Reshaping an antibody against a bacterial helix-turn-helix regulator

The surface this antibody covers on its target, a bacterial helix-turn-helix transcriptional regulator, is a patch of helices and short loops mixing charged, polar and greasy side chains. The binder is an Fv, the paired variable domains of a heavy and a light chain. Every structure and outcome here comes from computer prediction, and none is measured.

Target: MSLSKQQSTQLKTFGAAVRRLRNAQNLTQERLAERVQLNPRTVQKIEAGDVNILLTTVFRIQKALGCRWEDLLG

Starting binder: VH: QVQLVQSGSELKKPGASVKVSCKASEYNFKIYQVNWVKQAPGQGFEWMGWILTGTGKPTYAQGFTGRFVFSLDTSVSTAYLQISSLKAEDTATYYCANPKNQALQYWGQGTTVTVSS VL: DVVMTQTPPSLPVNPGEPASISCRSSQSLLASDGDNSLHWYLQKPGQSPQLLIYKASNRLSGVPDRFSGSGSGTDFTLKISWVEAEDVGVYFCSQELRDPITFGGGTKLEIK

Predicted complex (target, then binder):
Amino acid sequence: MSLSKQQSTQLKTFGAAVRRLRNAQNLTQERLAERVQLNPRTVQKIEAGDVNILLTTVFRIQKALGCRWEDLLG
Amino acid sequence: QVQLVQSGSELKKPGASVKVSCKASEYNFKIYQVNWVKQAPGQGFEWMGWILTGTGKPTYAQGFTGRFVFSLDTSVSTAYLQISSLKAEDTATYYCANPKNQALQYWGQGTTVTVSS
Amino acid sequence: DVVMTQTPPSLPVNPGEPASISCRSSQSLLASDGDNSLHWYLQKPGQSPQLLIYKASNRLSGVPDRFSGSGSGTDFTLKISWVEAEDVGVYFCSQELRDPITFGGGTKLEIK
């Protein structure tokens, strides 16, 4: 199933928030990946908005970054 | 500029506790993480872990998951390292550090804890 | 853990001569973003460590340009093109790509 333009934009917006919050903590993608139990390539794809992820993965990312939900999901 | 000022050196007996402080003195508490690093006398560095300033959630390296507690007091921009049940092997200089450019760039002056048996 | 092997452990040098310090990691330090997460520190006698070079080759502002870093993957080098008396101390490499952060054993630079 192909993504709509709106869905693709939502994934890119989410990925940009993950990247921004990770960079604010001066973490490598590898160190974030360890904490959320993903490989670094998947974290790279998430940040680029190139993959749709499970809600449970979103929860793990929020917990690992220690951020407010509004900072992650807008 | 970021400055990290640590509490003074401590002489302790085995079994006692110590609490080392690390205060950020140049700005509002904007540190997203505080790292703790151990340097035993004449030795290199061991990373002990870090604490997130936003949540107060600590992460400990293996080997530092028991007697070591990281904490914060955000009202005074200060991080703490508490070591309980002190052993001779805890004799070391302890540093707090902040990253920039994904490297530990800002370091406190160090706090030497000496545990005499 | 990523093991950092640093050579030599001691490096006596005459003033004005070059120095070279090697750091080798047990795993590649090339991050997914294309940067090498390898850093160099100097601990002068009685002081805390100071960052000299981050991400293998980026000299921190205020560090003299006689210091340079090179390498990629698992093999890295810190070079001092001209040693001065103020350069005395112990040099450490670190990897900060993966937890736990790990450091090399150090190289003590001394003036002959």

Numbering runs sequentially along each chain, without an antibody scheme. Binder residues are marked heavy or light; all others belong to the target. Each round is compared with the parent, the best design so far.

Round 1. Would swapping heavy Trp50 to Ile, heavy Gln102 to Leu and light Arg98 to Tyr improve on the parent?

Result: No, a large predicted setback. In the parent, heavy Trp50 rests against Leu27 and Arg35, while heavy Gln102 lies along Asn26 to Thr28 and hydrogen-bonds to Leu27's backbone. Leucine cannot make that bond, but with no reliable pose for the variant, the cause stays open.

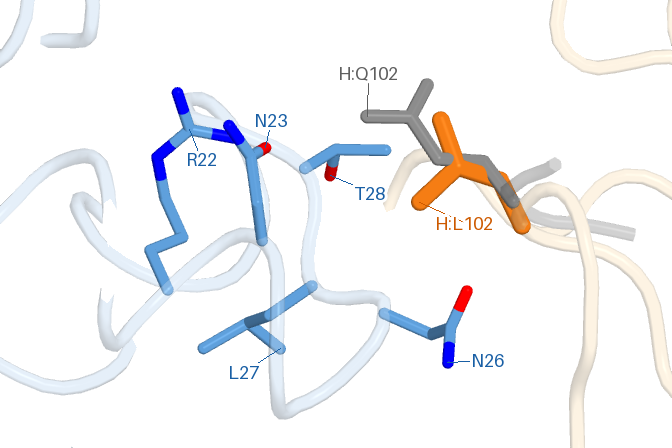
Heavy Gln102 to Leu near Asn26, Leu27 and Thr28, with the old side chain gray, the new one orange and the target blue. Here and below, any dashes link polar atoms that lie close in one sampled model; only those that persist from model to model count as bonds in the text.

Round 2. How do heavy Pro99 to Ala and light Ser37 to Tyr change binding?

Result: They are predicted to erode it. Heavy Pro99 nestles against Asn26 and bonds to it through the backbone; light Ser37 grazes Thr28. The variant's placement is uncertain, though a looser loop or a crowding tyrosine could be responsible.

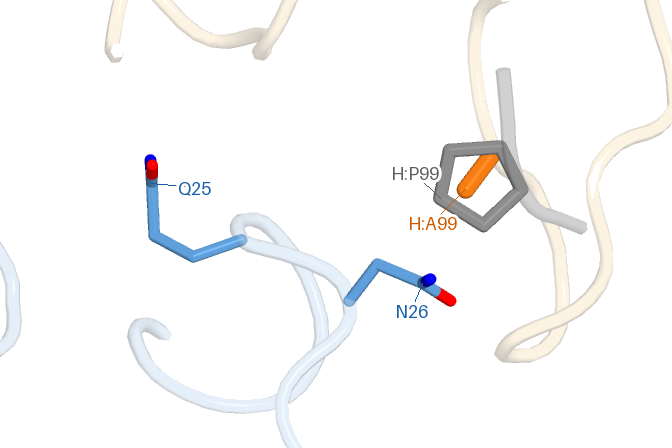
Heavy Pro99 to Ala beside Gln25 and Asn26.

Round 3. Are light Ser32 to Arg and light Leu97 to Ser worth keeping?

Result: No, predicted binding declines sharply. Light Ser32 hydrogen-bonds to Gln29 and Glu30, and light Leu97 covers Thr28 and Glu30. No dependable pose emerges; arginine may be too bulky, or serine too small.

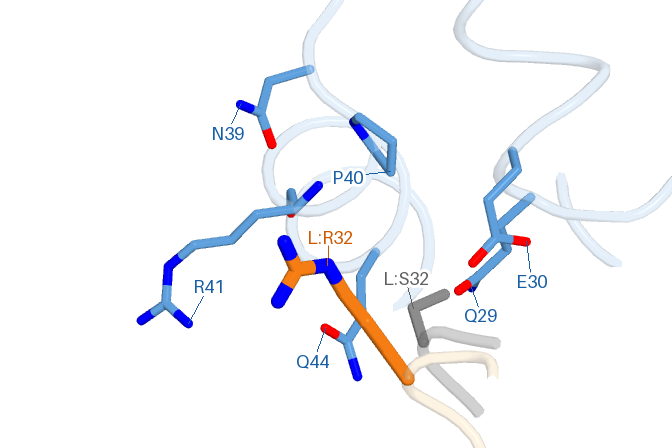
Light Ser32 to Arg near Gln29, Glu30 and Gln44.

Round 4. Do heavy Gln33 to Asn and heavy Thr55 to Asn make a stronger binder?

Result: Yes, stronger in the model. Heavy Asn33 keeps the hydrogen bond to Gln25's backbone and adds one to its side chain. Heavy Asn55 stays against Gly66 and gains a bond to Lys63's backbone. Short amides seem to suit these polar groups, and both swaps carry forward.

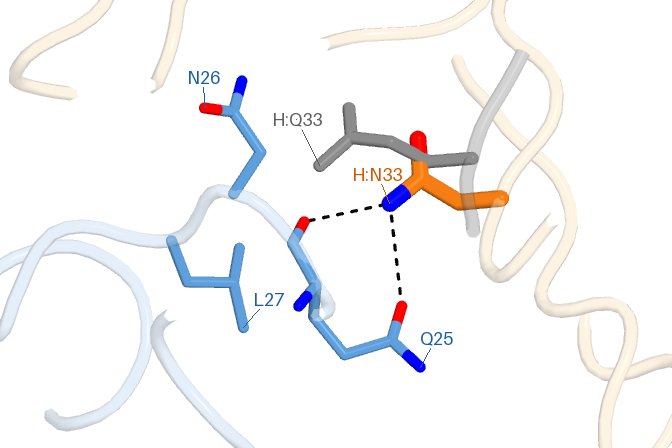
Heavy Gln33 to Asn beside Gln25, Asn26 and Leu27.

Round 5. Would heavy Asn33 to Thr and heavy Ala103 to Pro strengthen the grip?

Result: No, the predicted grip weakens. Heavy Thr33 loses both bonds to Gln25, perhaps for lack of reach. Heavy Pro103 only brushes Asn26, and neighbouring heavy Gln102 loses its bond to Leu27, suggesting a shifted loop.

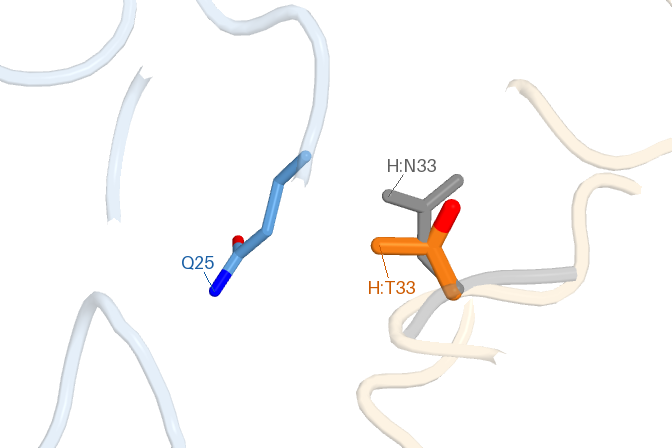
Heavy Asn33 to Thr beside Gln25.

Round 6. Would heavy Tyr32 to His and heavy Trp50 to Asp hurt binding?

Result: No, they should help, according to the prediction. Heavy Asp50 trades tryptophan's packing for salt bridges with Arg31 and Arg35, the likeliest source of the gain, since heavy His32 stays as marginal as the tyrosine. Elsewhere, heavy Thr59 meets Arg35 and light Arg98 pairs with Glu34. This becomes the parent.

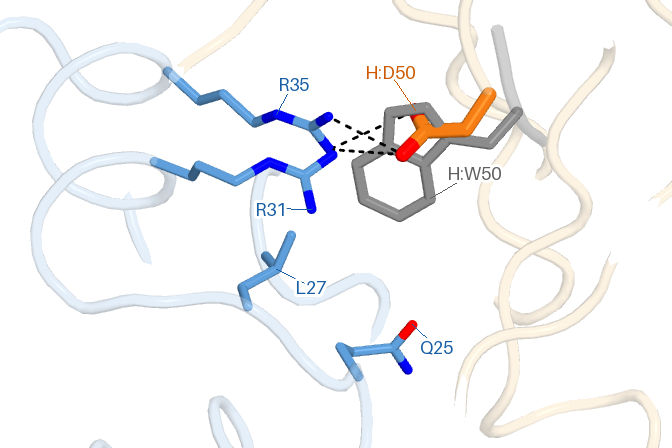
Heavy Trp50 to Asp near Leu27, Arg31 and Arg35.

Round 7. Would heavy Asp50 to Glu, heavy Thr59 to Phe and light Arg98 to Asp improve the design?

Result: No, the model shows a major setback. The pose is too uncertain to read. Glutamate keeps the charge but is longer, phenylalanine might crowd Arg35, and an acid at light 98 could repel Glu34.

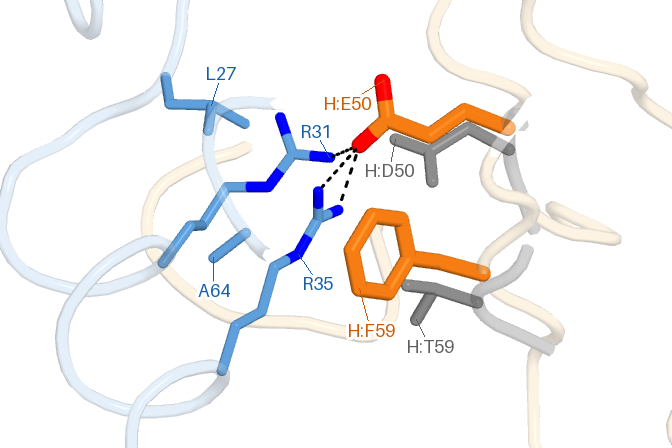
Heavy Asp50 to Glu and heavy Thr59 to Phe near Arg31 and Arg35.

Round 8. What do heavy Asp50 to Trp, heavy Gly54 to Leu and heavy Gln102 to Ala do to binding?

Result: They erode predicted binding severely, leaving no trustworthy pose. Tryptophan cannot form salt bridges, alanine offers little to Asn26 through Thr28, and leucine adds bulk near Gly66. Any could contribute.

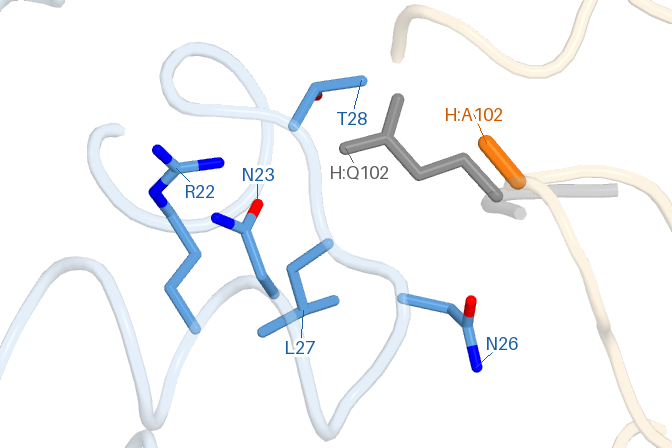
Heavy Gln102 to Ala near Asn26, Leu27 and Thr28.

Round 9. Are heavy Lys30 to Ser, heavy Asn55 to Thr and light Leu97 to Asn worth adopting?

Result: No, computed binding falls steeply. Heavy Thr55 gives up the bond to Lys63, and light Asn97 keeps its backbone bond to Thr28 but stops packing against it. Heavy 30 has no lasting contact either way, so the other swaps are likelier causes.

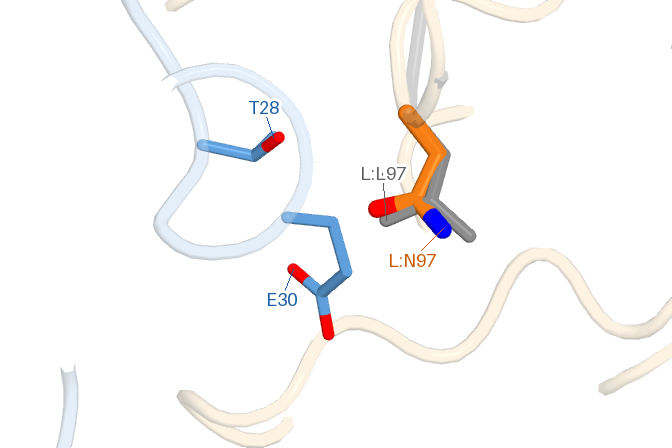
Light Leu97 to Asn beside Thr28 and Glu30.

Round 10. Is the variant with light Asn36 to Leu and light Glu96 to Gln a stronger binder?

Result: Yes, it is predicted to be stronger. Light 36 stays clear of the target and light 96 only skims Thr28 and Arg31, before and after. Heavy Leu52 gains packing against Leu65, but the swapped residues' contacts don't explain the improvement. Both swaps stay.

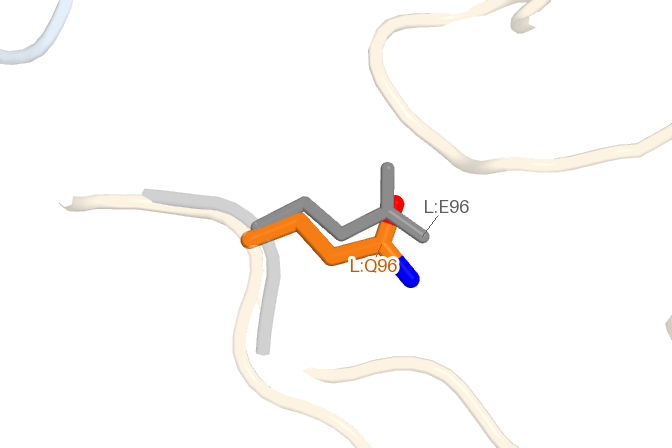
Light Glu96 to Gln, with no target residue near enough to draw.

Round 11. Would heavy Asp50 to Asn and light Asp99 to Ser tighten the hold?

Result: No, the modelled hold is much weaker. Both aspartates form salt bridges with Arg31 and Arg35. Heavy Asn50 hardly reaches either, and although light Ser99 hydrogen-bonds to Arg31 and Glu34, neutral bonds seem a poor substitute for charge.

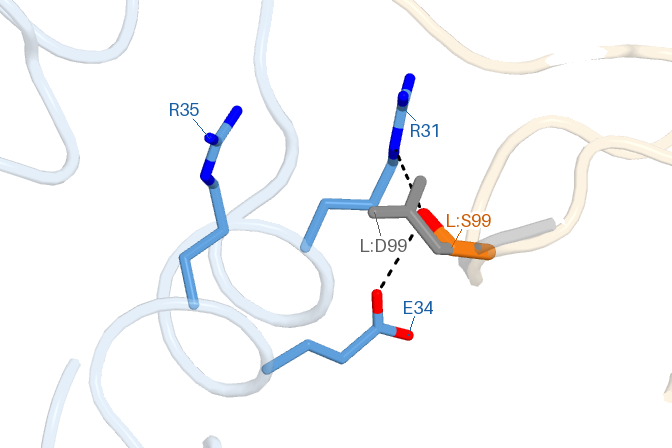
Light Asp99 to Ser near Arg31, Glu34 and Arg35.

Round 12. Would heavy Asp50 to Trp, heavy Leu52 to Ile and light Arg98 to Gln hurt how the binder sticks?

Result: Yes, they are predicted to hurt badly. Heavy Trp50 again leans on Leu27 and Arg35, in place of the salt bridges. Heavy Ile52 loses leucine's close fit against Ala64 and Leu65, and light Gln98 drops the pairing with Glu34.

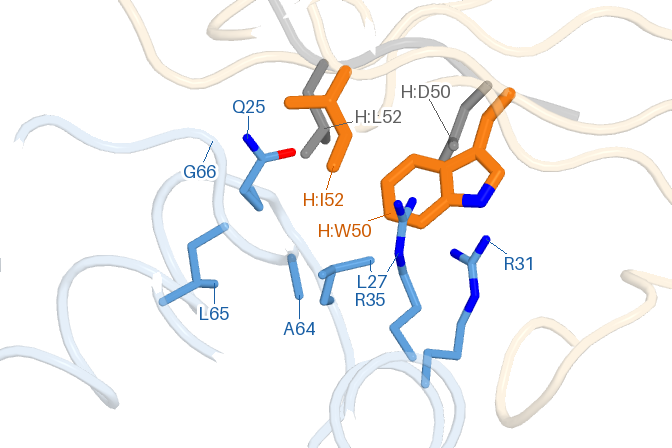
Heavy Leu52 to Ile and heavy Asp50 to Trp near Arg31, Arg35, Ala64 and Leu65.

Round 13. Would heavy Asn55 to Tyr, heavy Asn101 to Leu and light Arg98 to Ser improve on the parent?

Result: No, a predicted setback. Heavy Tyr55 exchanges the Lys63 bond for a backbone bond with Gly66, while heavy Leu101 retains its backbone bond to Asn26. Light Ser98 loses Glu34, and light Leu97 slips off Thr28. New contacts with Gln25 and Asn26 apparently fail to compensate.

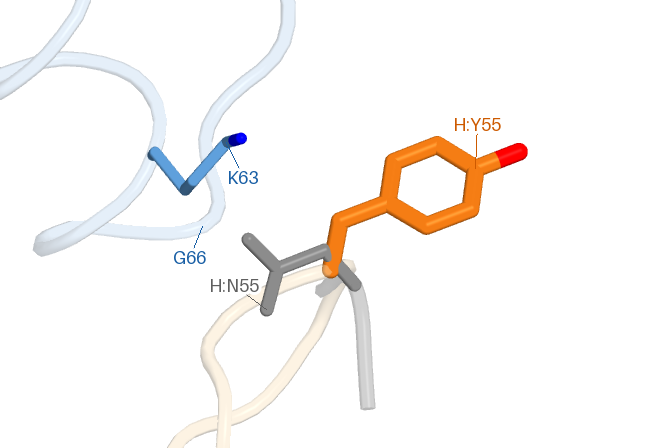
Heavy Asn55 to Tyr beside Lys63 and Gly66.

Round 14. How do heavy Ile31 to Glu, heavy Lys57 to Leu and heavy Gln102 to Lys affect binding?

Result: They boost predicted binding. Heavy Lys102 still lies along Asn26 to Thr28 and trades the Leu27 bond for one with Asn23, despite nearing positive Arg22. Heavy Leu57 keeps the packing on Lys63, possibly with less repulsion, and heavy Glu31 grazes Ala24 and Gln25. All three carry forward, their individual shares unknown.

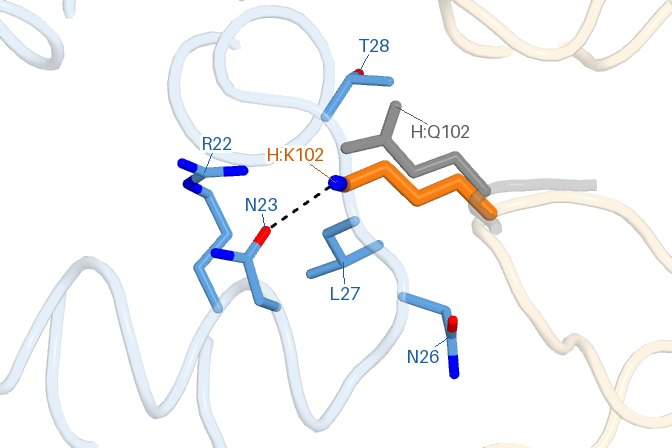
Heavy Gln102 to Lys near Arg22, Asn23 and Asn26.

Round 15. Are heavy Asp50 to Pro and light Leu97 to Ile worth keeping?

Result: No, binding is expected to decline greatly. Heavy Pro50 forfeits both salt bridges. Light Ile97, like asparagine earlier, stops packing against Thr28, suggesting that leucine's shape matters as well as its greasiness.

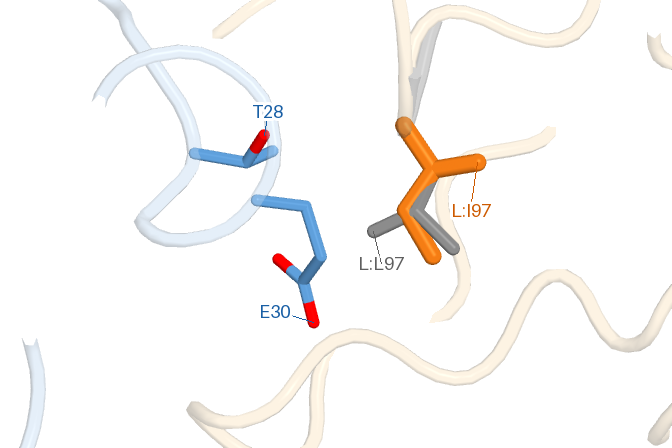
Light Leu97 to Ile beside Thr28 and Glu30.

The best design comes from round 14 and includes the swaps from rounds 4, 6 and 10. It has a confidently modelled interface and is predicted to bind far better than the start.

Final binder: VH: QVQLVQSGSELKKPGASVKVSCKASEYNFKEHNVNWVKQAPGQGFEWMGDILTGNGLPTYAQGFTGRFVFSLDTSVSTAYLQISSLKAEDTATYYCANPKNKALQYWGQGTTVTVSS VL: DVVMTQTPPSLPVNPGEPASISCRSSQSLLASDGDLSLHWYLQKPGQSPQLLIYKASNRLSGVPDRFSGSGSGTDFTLKISWVEAEDVGVYFCSQQLRDPITFGGGTKLEIK

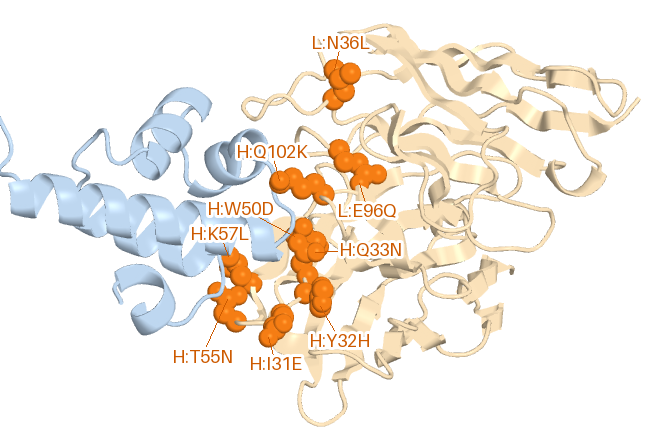
The final complex, with the target pale blue, the binder pale orange and changed side chains as orange spheres.

For this target, the predictions favor aspartates at heavy 50 and light 99, facing Arg31 and Arg35. They favor asparagines at heavy 33 and 55 for the backbones of Gln25 and Lys63, and a long, polar-tipped residue at heavy 102, with heavy Pro99 against Asn26. Leucine suits light 97 over Thr28 and heavy 52 against Ala64 and Leu65, while small, polar light Ser32 serves Gln29 and Glu30.

The models argue against neutralizing the aspartates, shrinking heavy 102, replacing light Arg98 or treating isoleucine as interchangeable with leucine. Because every swap travelled with others, these preferences remain inferences.